Antibody Fv variants against Staphylococcus aureus MW0995

The target is UPF0358 protein MW0995 from Staphylococcus aureus: MAKQATMKNAALKQLTKDADEILHLIKVQLDNLTLPSCPLYEEVLDTQMFGLQKEVDFAVKLGLVDREDGKQIMLRLEKELSKLHEAFTLV

The starting Fv, numbered sequentially along each chain, is: VH: EVQLVQSGAEVKKPGASVKVSCKASGYTSTKNKIHWVRQAPGQGLEWIGGIVTTSGIAVYRRKFQGRVTMTADTSTSTVYMELSSLRSEDTAVYYCARREKERTLEVWGQGTLVTVSS VL: DVQVTQSPSSLSASVGDRVTITCRSSQSSPSRNGKNLYSWYLHKPGKAPQLLIYETSKLESGVPDRFSGSGSGTDFTLTISSLQPEDFATYYCMQIFGVFFTFGQGTKVEIK

Folding the sequences together gives this model.
Amino acid sequence: MAKQATMKNAALKQLTKDADEILHLIKVQLDNLTLPSCPLYEEVLDTQMFGLQKEVDFAVKLGLVDREDGKQIMLRLEKELSKLHEAFTLV
Amino acid sequence: EVQLVQSGAEVKKPGASVKVSCKASGYTSTKNKIHWVRQAPGQGLEWIGGIVTTSGIAVYRRKFQGRVTMTADTSTSTVYMELSSLRSEDTAVYYCARREKERTLEVWGQGTLVTVSS
Amino acid sequence: DVQVTQSPSSLSASVGDRVTITCRSSQSSPSRNGKNLYSWYLHKPGKAPQLLIYETSKLESGVPDRFSGSGSGTDFTLTISSLQPEDFATYYCMQIFGVFFTFGQGTKVEIK
């Protein structure tokens, strides 16, 4: 009980931290809307999102994070990422 | 043949705002990326920004951030560009242009002269 | 921001002359699909700009074949093989970096 509750708290905290780091990267791009010196910024962000999805899936499978909490973590990032992708359709 | 028709010339005082319209004749829903370019007297072409008309997502060159707003009314096939806090150096011909091919501006409006003078 | 510099800023030429205008970007602008694309525009006073060349070397519909474009990396060239009376105008190259369209400063082609 106490050990599993501590593990659940740690898992959710780590996933939120990882999500916030990706959100920061998305927000920096939204504020600048420039290609970095590396033209693969979109691929880097998509790779980060895929990695986070795998972390969330793992935590849910282990019962450390509720499925709905996992969905909300990903949805928050997907909403911001879609704004970035749409801006790049201008070209 | 599709054309972009812009609103008429404007004369404004410093500190005012101007709103220029750009209407597509022969509009189709697949033509939804509109850009704005200006040319001040004796100067070259300067890109201001662009808008995805279906979503309203707009991007502005940093120089204009905070002073420019682009909006779209898809029911009338019209895009608007509003420039606020006008200065004399904002005197220019303002063009709307539509991207049809990637990375190009193929269809241009006739231009709108905006004059800012005391 | 990316800078796009044209050379020369102006030139004087006669009908029938070969004219070459160059455009240099401060950075390469590769796309995800490997295209490093410039376009060229003609602009006359009182008229809207007109697209001449897209994708570095492709002629826009209705543009005479005396216009040609070439280049790669950061260096691009517009060539007019035999200048005609209607070609006296200002020419602009344009590159996209990120979502920003950036024009060169222009090259005015004047009658000698």
């Amino acid at each position: 009980m106490a050990k599993q509750a501590t593990m659940k708290n740690a898992a959710l905290k780590q996933l939120t931290k990882d999500a916030d780091e990706i959100l920061h990267l998305i927000k920096v791009q939204l504020d600048n809307l420039t290609l970095p010196s590396c033209p693969l910024y979109e691929e880097v962000l998509d790779t980060q999102m895929f990695g986070l999805q795998k972390e969330v899936d793992f935590a849910v499978k282990l019962g450390l994070v509720d499925r709905e909490d996992g969905k909300q973590i990903m949805l928050r990032l997907e909403k911001e990422l879609s704004k970035l992708h749409e801006a790049f359709t201008l070209v | 043949e599709v054309q972009l028709v812009q609103s008429g010339a404007e004369v404004k005082k410093p500190g005012a705002s101007v709103k220029v319209s750009c209407k597509a004749s022969g509009y189709t829903s697949t033509k939804n990326k509109i850009h704005w370019v200006r040319q001040a007297p004796g100067q070259g072409l300067e890109w201001i920004g662009g808008i995805v008309t279906t979503s309203g997502i707009a991007v502005y060159r940093r120089k204009f951030q905070g002073r420019v707003t682009m909006t779209a009314d898809t029911s009338t096939s019209t895009v608007y560009m509003e420039l606020s806090s006008l200065r004399s150096e904002d005197t220019a011909v303002y063009y709307c242009a539509r991207r049809e091919k990637e990375r190009t501006l193929e269809v241009w409006g006739q231009g709108t002269l905006v004059t800012v003078s005391s | 921001d990316v800078q796009v510099t044209q050379s020369p800023s102006s030139l004087s030429a006669s009908v029938g002359d070969r004219v070459t205008i160059t455009c240099r970007s401060s950075q390469s602008s590769p796309s995800r699909n490997g295209k490093n694309l410039y376009s060229w525009y003609l602009h006359k006073p009182g008229k809207a700009p007109q697209l001449l060349i897209y994708e570095t070397s492709k002629l826009e519909s209705g543009v005479p074949d005396r216009f040609s474009g070439s280049g790669s990396g950061t260096d691009f060239t517009l060539t007019i093989s035999s200048l005609q009376p209607e070609d006296f105008a200002t020419y602009y190259c344009m590159q996209i970096f990120g979502v920003f369209f950036t024009f060169g400063q222009g090259t005015k082609v004047e009658i000698k």

All structures and binding outcomes here are computed predictions, and none comes from an experiment.

The first design makes the light substitutions G98V and V99F, and its predicted affinity is lower than the start's. In CDR-L3, Gly98 only grazes the target, while Val99 rests against target Leu33, Phe88 and Val91. With both enlarged, no reliable pose emerges. Crowding is plausible, though either substitution could be responsible. The start remains the working design.

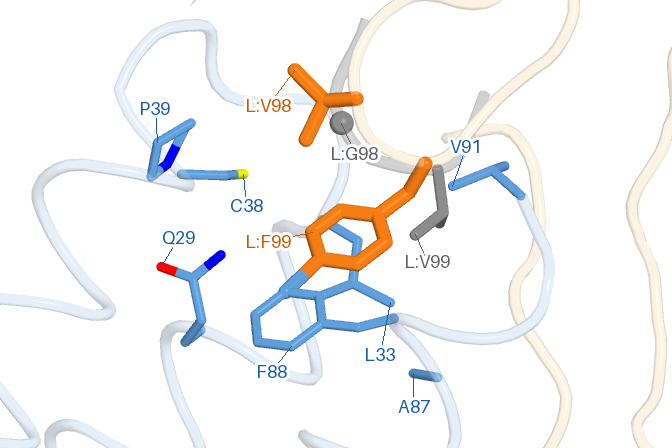
Light G98V and V99F near target Leu33, Phe88 and Val91, with old side chains gray, new ones orange and target residues blue. Dashes in these pictures mark polar contacts in a single prediction; a bond that most other predictions lack is treated as absent in the text.

Heavy R99F with light F100W leaves predicted affinity about unchanged. Heavy Arg99 hydrogen-bonds to the backbone of target Val91, which a phenylalanine side chain cannot do, and light Phe100 lies against target Leu33 and Thr34. The new complex is too uncertain to show whether anything compensates, and neither substitution is kept.

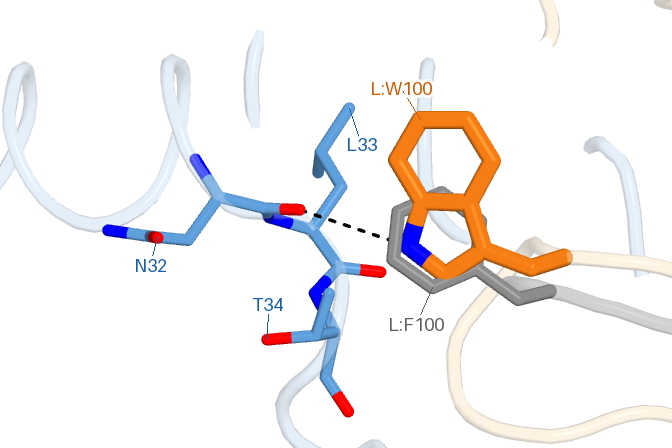
Light F100W beside target Asn32, Leu33 and Thr34.

Combining heavy V59L with light G98W and F100M gives a design roughly level by the score. Heavy Val59 ordinarily meets a hydrophobic patch of target Leu33, Ala87 and Leu90, and leucine preserves that chemistry. Without a dependable pose, it is unclear how tryptophan fits at light 98. The working design stays as it is.

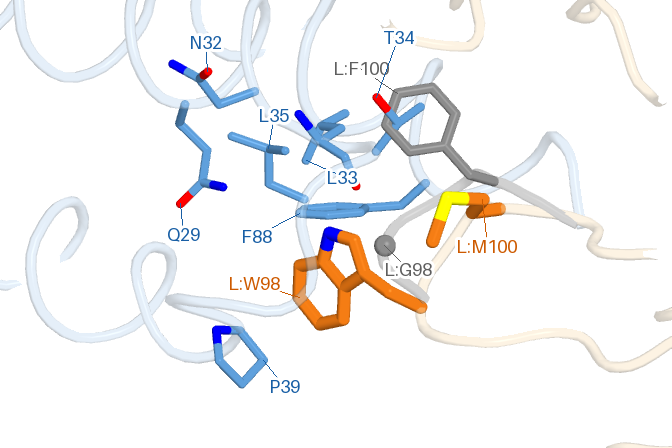
Light G98W and F100M with target Leu33, Thr34, Leu35 and Phe88.

With heavy V59K and light G98M and F100W, predicted affinity is lower. Lysine brings a charge to where heavy Val59 touches nonpolar target side chains, which may be costly. The new contacts cannot be placed with confidence, however, and the light substitutions may share the blame.

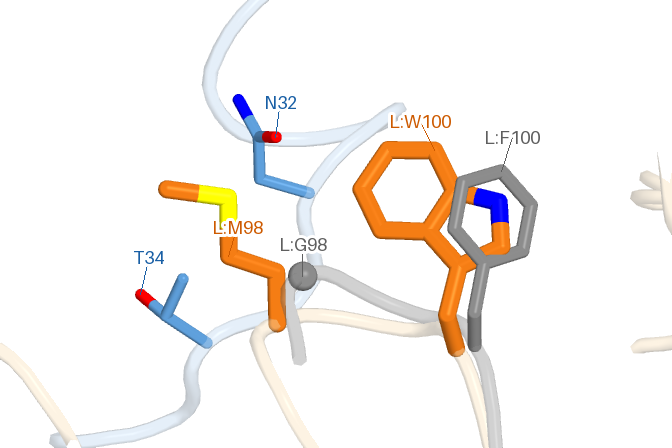
Light G98M and F100W near target Asn32 and Thr34, with the old binder overlaid on the new pose.

Light R32Y plus V99M is probably inferior by the score. Light Arg32 sits at the fringe of target Pro39 and Glu42, so tyrosine removes a positive charge near an acid. Methionine also lengthens the side chain at light 99, where valine already reaches the target. The uncertain pose confirms neither explanation.

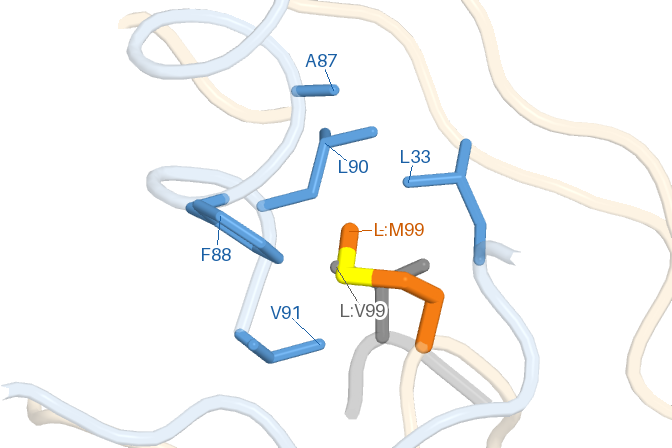
Light V99M among target Leu33, Ala87, Phe88, Leu90 and Val91.

Heavy R103N together with light I96F lowers predicted affinity. Both original residues engage target Val91, heavy Arg103 through a hydrogen bond between backbones and light Ile96 through packing. Asparagine could in principle keep that bond, while phenylalanine may be too large beside the valine, but no trustworthy structure settles the matter.

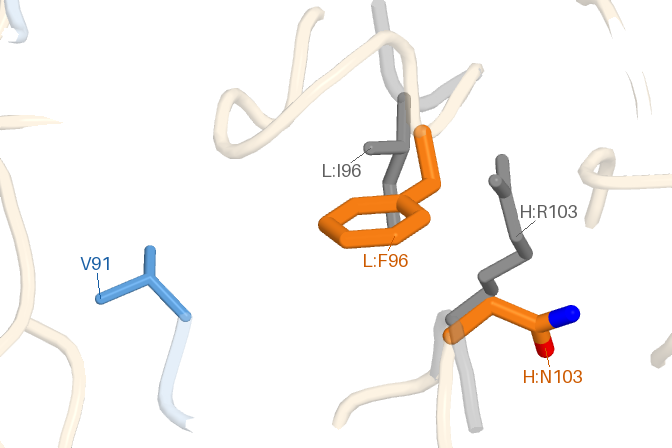
Heavy R103N and light I96F around target Val91, with the old binder overlaid on the new pose.

Light S31F and G98Q give higher predicted affinity, and this becomes the working design. Light Ser31 has no stable contact, whereas Phe31 lies against target Pro39 and Leu40, a nonpolar stretch of loop suited to an aromatic ring. Light Gln98, like the glycine, only skims the target. Light Val99 loses target Val91, and light Phe100 loses target Leu33. The added packing may outweigh these losses, though neither substitution is tested alone.

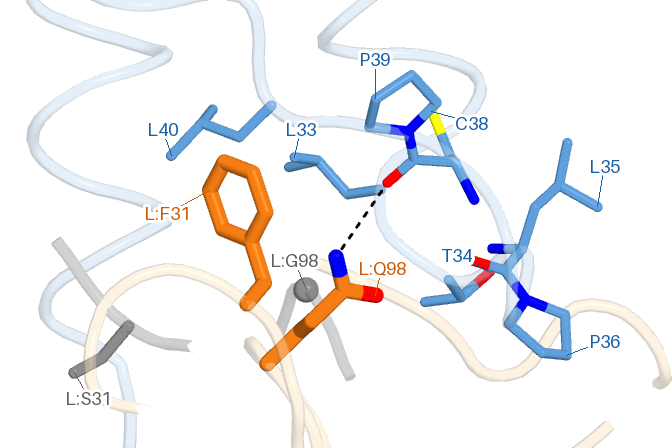
Light S31F and G98Q along target Leu33, Pro36, Cys38, Pro39 and Leu40.

A design carrying light R32I and V99W is inferior by the score. In the working design, light Arg32 now forms a salt bridge with target Glu42, and light Val99 sits against target Leu33 and Phe88. Isoleucine cannot pair with the acid and tryptophan may overfill the valine's space, although the variant has no reliable pose to check.

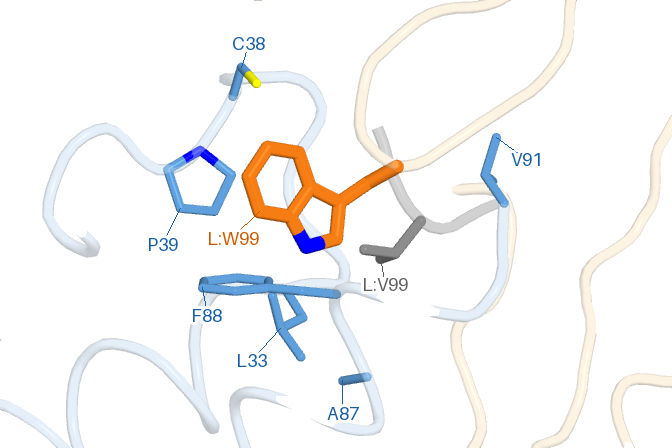
Light V99W with target Leu33, Pro39, Phe88 and Val91.

Heavy I57V and R99K make little difference to predicted affinity and are not adopted here. Heavy Val57 covers target Lys83, Glu86 and Ala87 just as isoleucine does. Heavy Lys99 gives up arginine's hydrogen bonds to the backbone of target Thr89 and Val91, but touches Leu90 as well as Val91. Elsewhere, CDR-L1 gains contacts with target Pro36, Phe88 and Val91, while heavy Val59 loses target Leu33. The gains and losses appear to cancel.

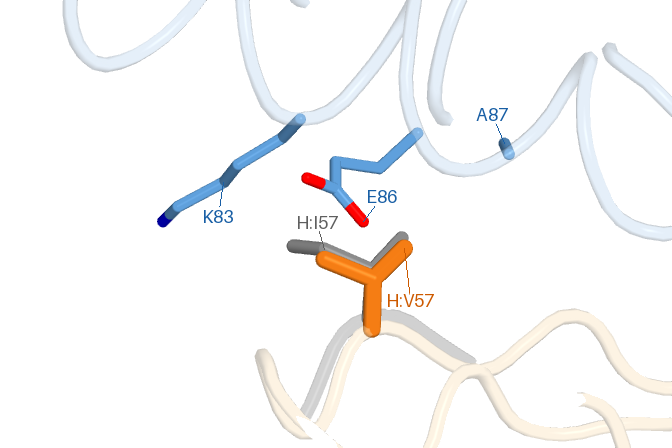
Heavy I57V beside target Lys83, Glu86 and Ala87.

Predicted affinity is far lower with heavy G50Y and light Q27F. Heavy Gly50 lies just within reach of target Leu90, and light Gln27 has no consistent partner. The variant cannot be placed confidently. One reading is that the absence of a side chain at heavy 50 leaves room the interface needs.

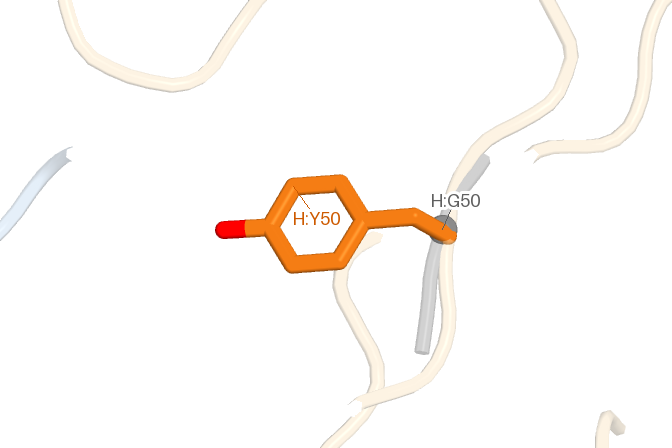
Heavy G50Y, with the old binder overlaid on the new pose and no target residue near enough to draw.

Light Q27W paired with F100L is inferior by the score. Leucine replaces the light Phe100 ring that leans on target Thr34, and tryptophan adds bulk at a position with no lasting contact. No dependable pose results, and the old contacts do little to explain the decline.

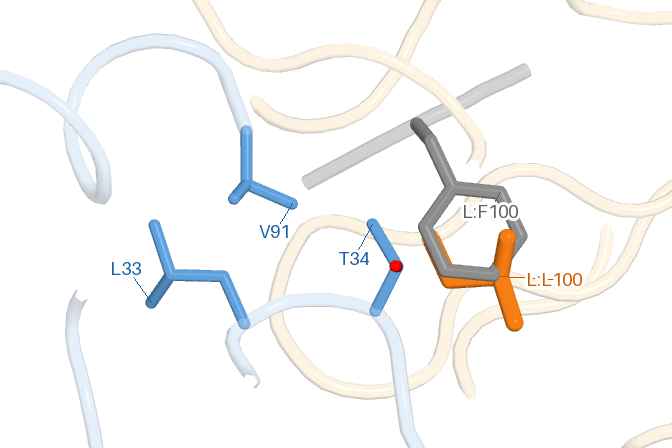
Light F100L near target Leu33, Thr34 and Val91.

Heavy G50W with light V99M gives much lower predicted affinity. A large ring again replaces the glycine near target Leu90, and methionine replaces the valine against target Leu33 and Phe88. The pose is uncertain, but both designs with an aromatic residue at heavy 50 fall steeply, which suggests limited space there.

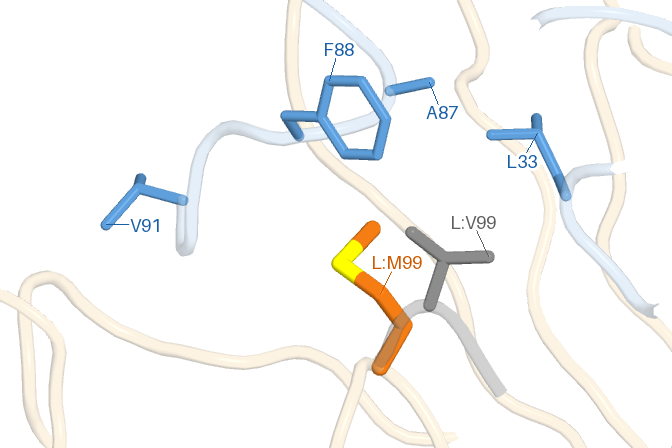
Light V99M beside target Leu33, Ala87, Phe88 and Val91.

The design with light S29F and F100Q is superior by the score, and both substitutions carry forward. Light Phe29 reaches target Pro36, where serine makes no steady contact, while light Gln100 only brushes target Thr34, which phenylalanine packs against. Heavy Arg62 also gains a hydrogen bond to target Asn32, and light Val99 picks up target Leu90. Aromatic rings pair well with proline, but the benefit could come from either substitution.

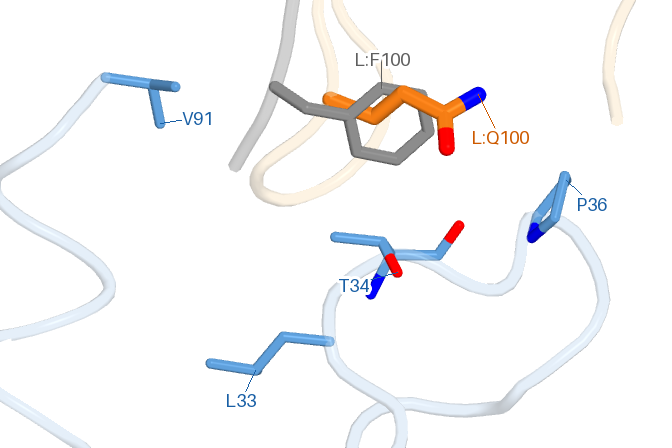
Light F100Q with target Leu33, Thr34, Pro36 and Val91.

Heavy I57V, R99K and K101R together raise predicted affinity and enter the working design. Heavy Val57 retains target Lys83, Glu86 and Ala87. Heavy Lys99 loses the hydrogen bond to target Val91, but keeps the one to the Thr89 backbone and adds packing against Leu90. Heavy Ser55 settles against target Glu86, while the contacts of heavy Arg62 with target Asn32 and light Phe29 with target Pro36 lapse. Neither residue at heavy 101 holds the target steadily, so any effect there is presumably indirect. The earlier, neutral test of I57V and R99K has a different light chain, so K101R cannot take sole credit.

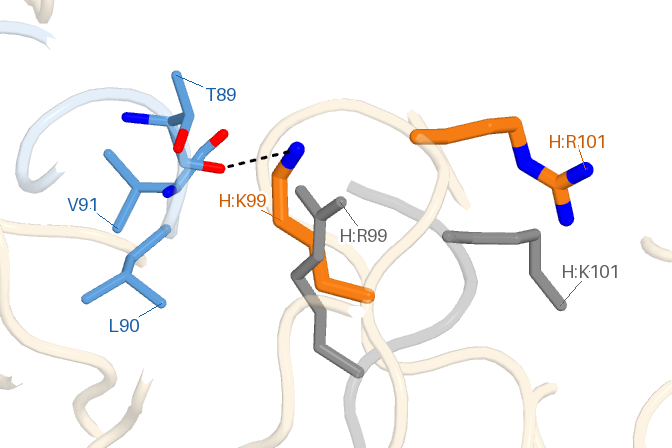
Heavy R99K and K101R with target Thr89, Leu90 and Val91.

Heavy V52N with light F31I is far inferior by the score. Heavy Val52 packs against target Leu90, whereas Asn52 turns to target Glu86 and hydrogen-bonds there. Light Phe31 has no stable contact at this stage, nor does isoleucine. Heavy Lys99 loses its bond to target Thr89, and light Arg32 its salt bridge to target Glu42. New hydrogen bonds from heavy Arg62 to target Asp31 and Asn32 seem a poor exchange for these interactions and the hydrophobic cover on Leu90.

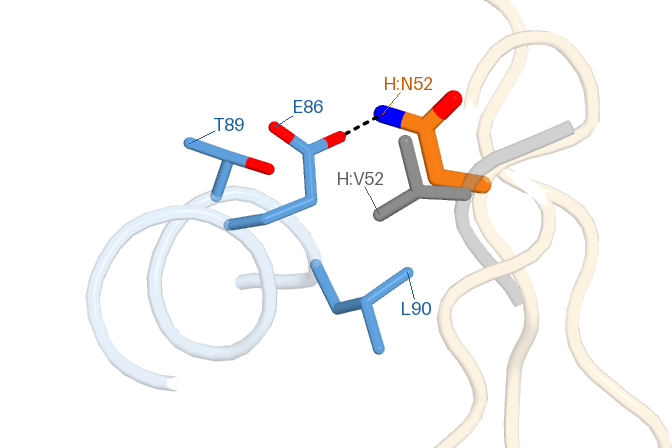
Heavy V52N among target Glu86, Thr89 and Leu90.

Heavy S55A and light R32M yield lower predicted affinity. Heavy Ala55 still touches target Glu86 but lacks the hydroxyl that bonds to it. Light Met32 forfeits the salt bridge with target Glu42 and merely grazes Pro39. Each substitution deprives a target acid of a polar partner, and new packing by light Phe29 and Phe31 apparently does not compensate.

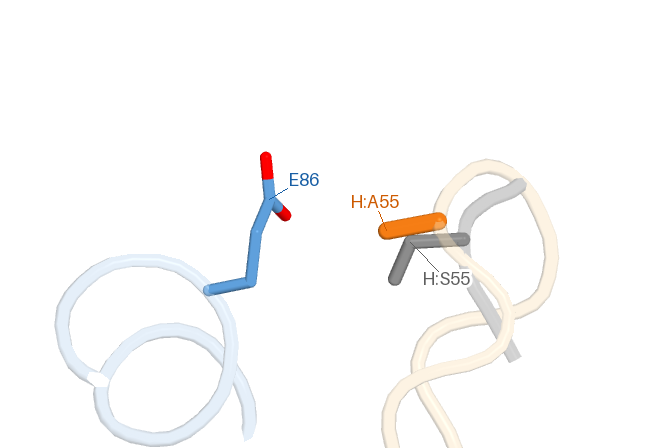
Heavy S55A next to target Glu86.

With heavy R103H and light I96V, predicted affinity is higher, and the working design takes both. Heavy Arg103 by now makes only marginal contact with target Val91, whereas His103 packs against it and forms a hydrogen bond between backbones. Light Val96 keeps isoleucine's contact with the same residue, and heavy Val52 adds target Glu86. A closer fit around target Val91 is a likely reason, though the two contributions cannot be separated.

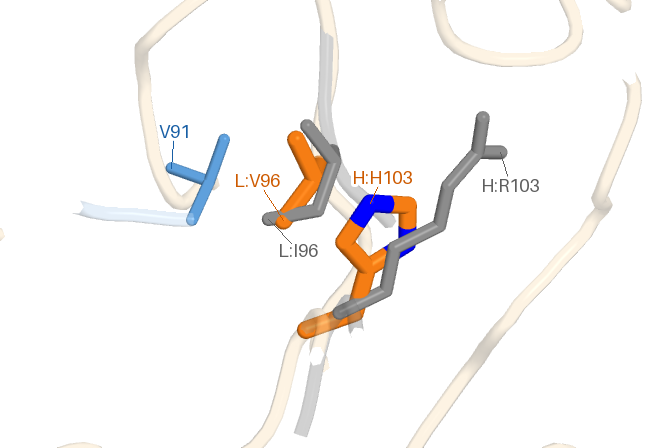
Heavy R103H and light I96V around target Val91.

Heavy V57D plus E102Y gives far lower predicted affinity and is set aside. Heavy Val57 lies against target Lys83, Glu86 and Ala87, so aspartate would replace nonpolar packing with a charge close to another acid. Heavy Glu102 scarcely reaches target Val91, and tyrosine could disturb the fit nearby. With no reliable pose, both ideas remain conjecture.

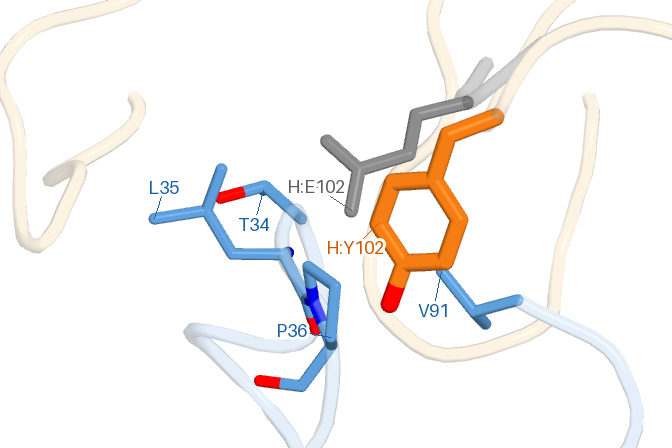
Heavy E102Y with target Thr34, Leu35, Pro36 and Val91, the old binder overlaid on the new pose.

The best design overall carries heavy I57V, R99K, K101R and R103H with light S29F, S31F, I96V, G98Q and F100Q. It is far superior to the start by the score, and its interface is modelled with moderate confidence. Its sequence is: VH: EVQLVQSGAEVKKPGASVKVSCKASGYTSTKNKIHWVRQAPGQGLEWIGGIVTTSGVAVYRRKFQGRVTMTADTSTSTVYMELSSLRSEDTAVYYCARKEREHTLEVWGQGTLVTVSS VL: DVQVTQSPSSLSASVGDRVTITCRSSQSFPFRNGKNLYSWYLHKPGKAPQLLIYETSKLESGVPDRFSGSGSGTDFTLTISSLQPEDFATYYCMQVFQVQFTFGQGTKVEIK

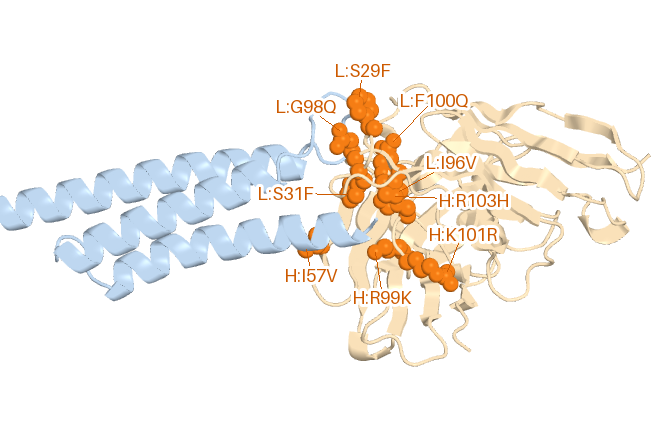
The whole final complex, with the target pale blue, the binder pale orange and side chains that differ from the start as orange spheres.

The predictions favor a binder that closely surrounds target Leu90 and Val91. Heavy Lys33, His35, Val52, Val59 and Lys99 enclose the leucine, while heavy Lys99 and His103 and light Phe31, Val96 and Phe101 meet the valine. These sites suit compact hydrophobic side chains and a few rings, alongside groups that hydrogen-bond to the target backbone, as heavy His35, Lys99 and His103 do.

Along the target loop from Leu33 to Leu40, the models favor phenylalanine at light 29 and 31 together with glutamine at light 98 and 100, although these arrive in pairs and the ring contacts vary between models. In the best design, light Gln98 bonds to the backbone of target Cys38, and light Val99 fits against target Leu33 and Phe88. The target's acids are best served by polar partners: serine at heavy 55 for Glu86 and arginine at light 32 for Glu42.

The predictions disfavor large rings at heavy 50 or light 96, side chains bulkier than valine at light 99, polar or charged replacements at heavy 52, 57 and 59, and removal of either acid's partner. Each of these cautions rests on designs with more than one substitution, so the firmest are those that recur: keep heavy Gly50, light Val99 and light Arg32.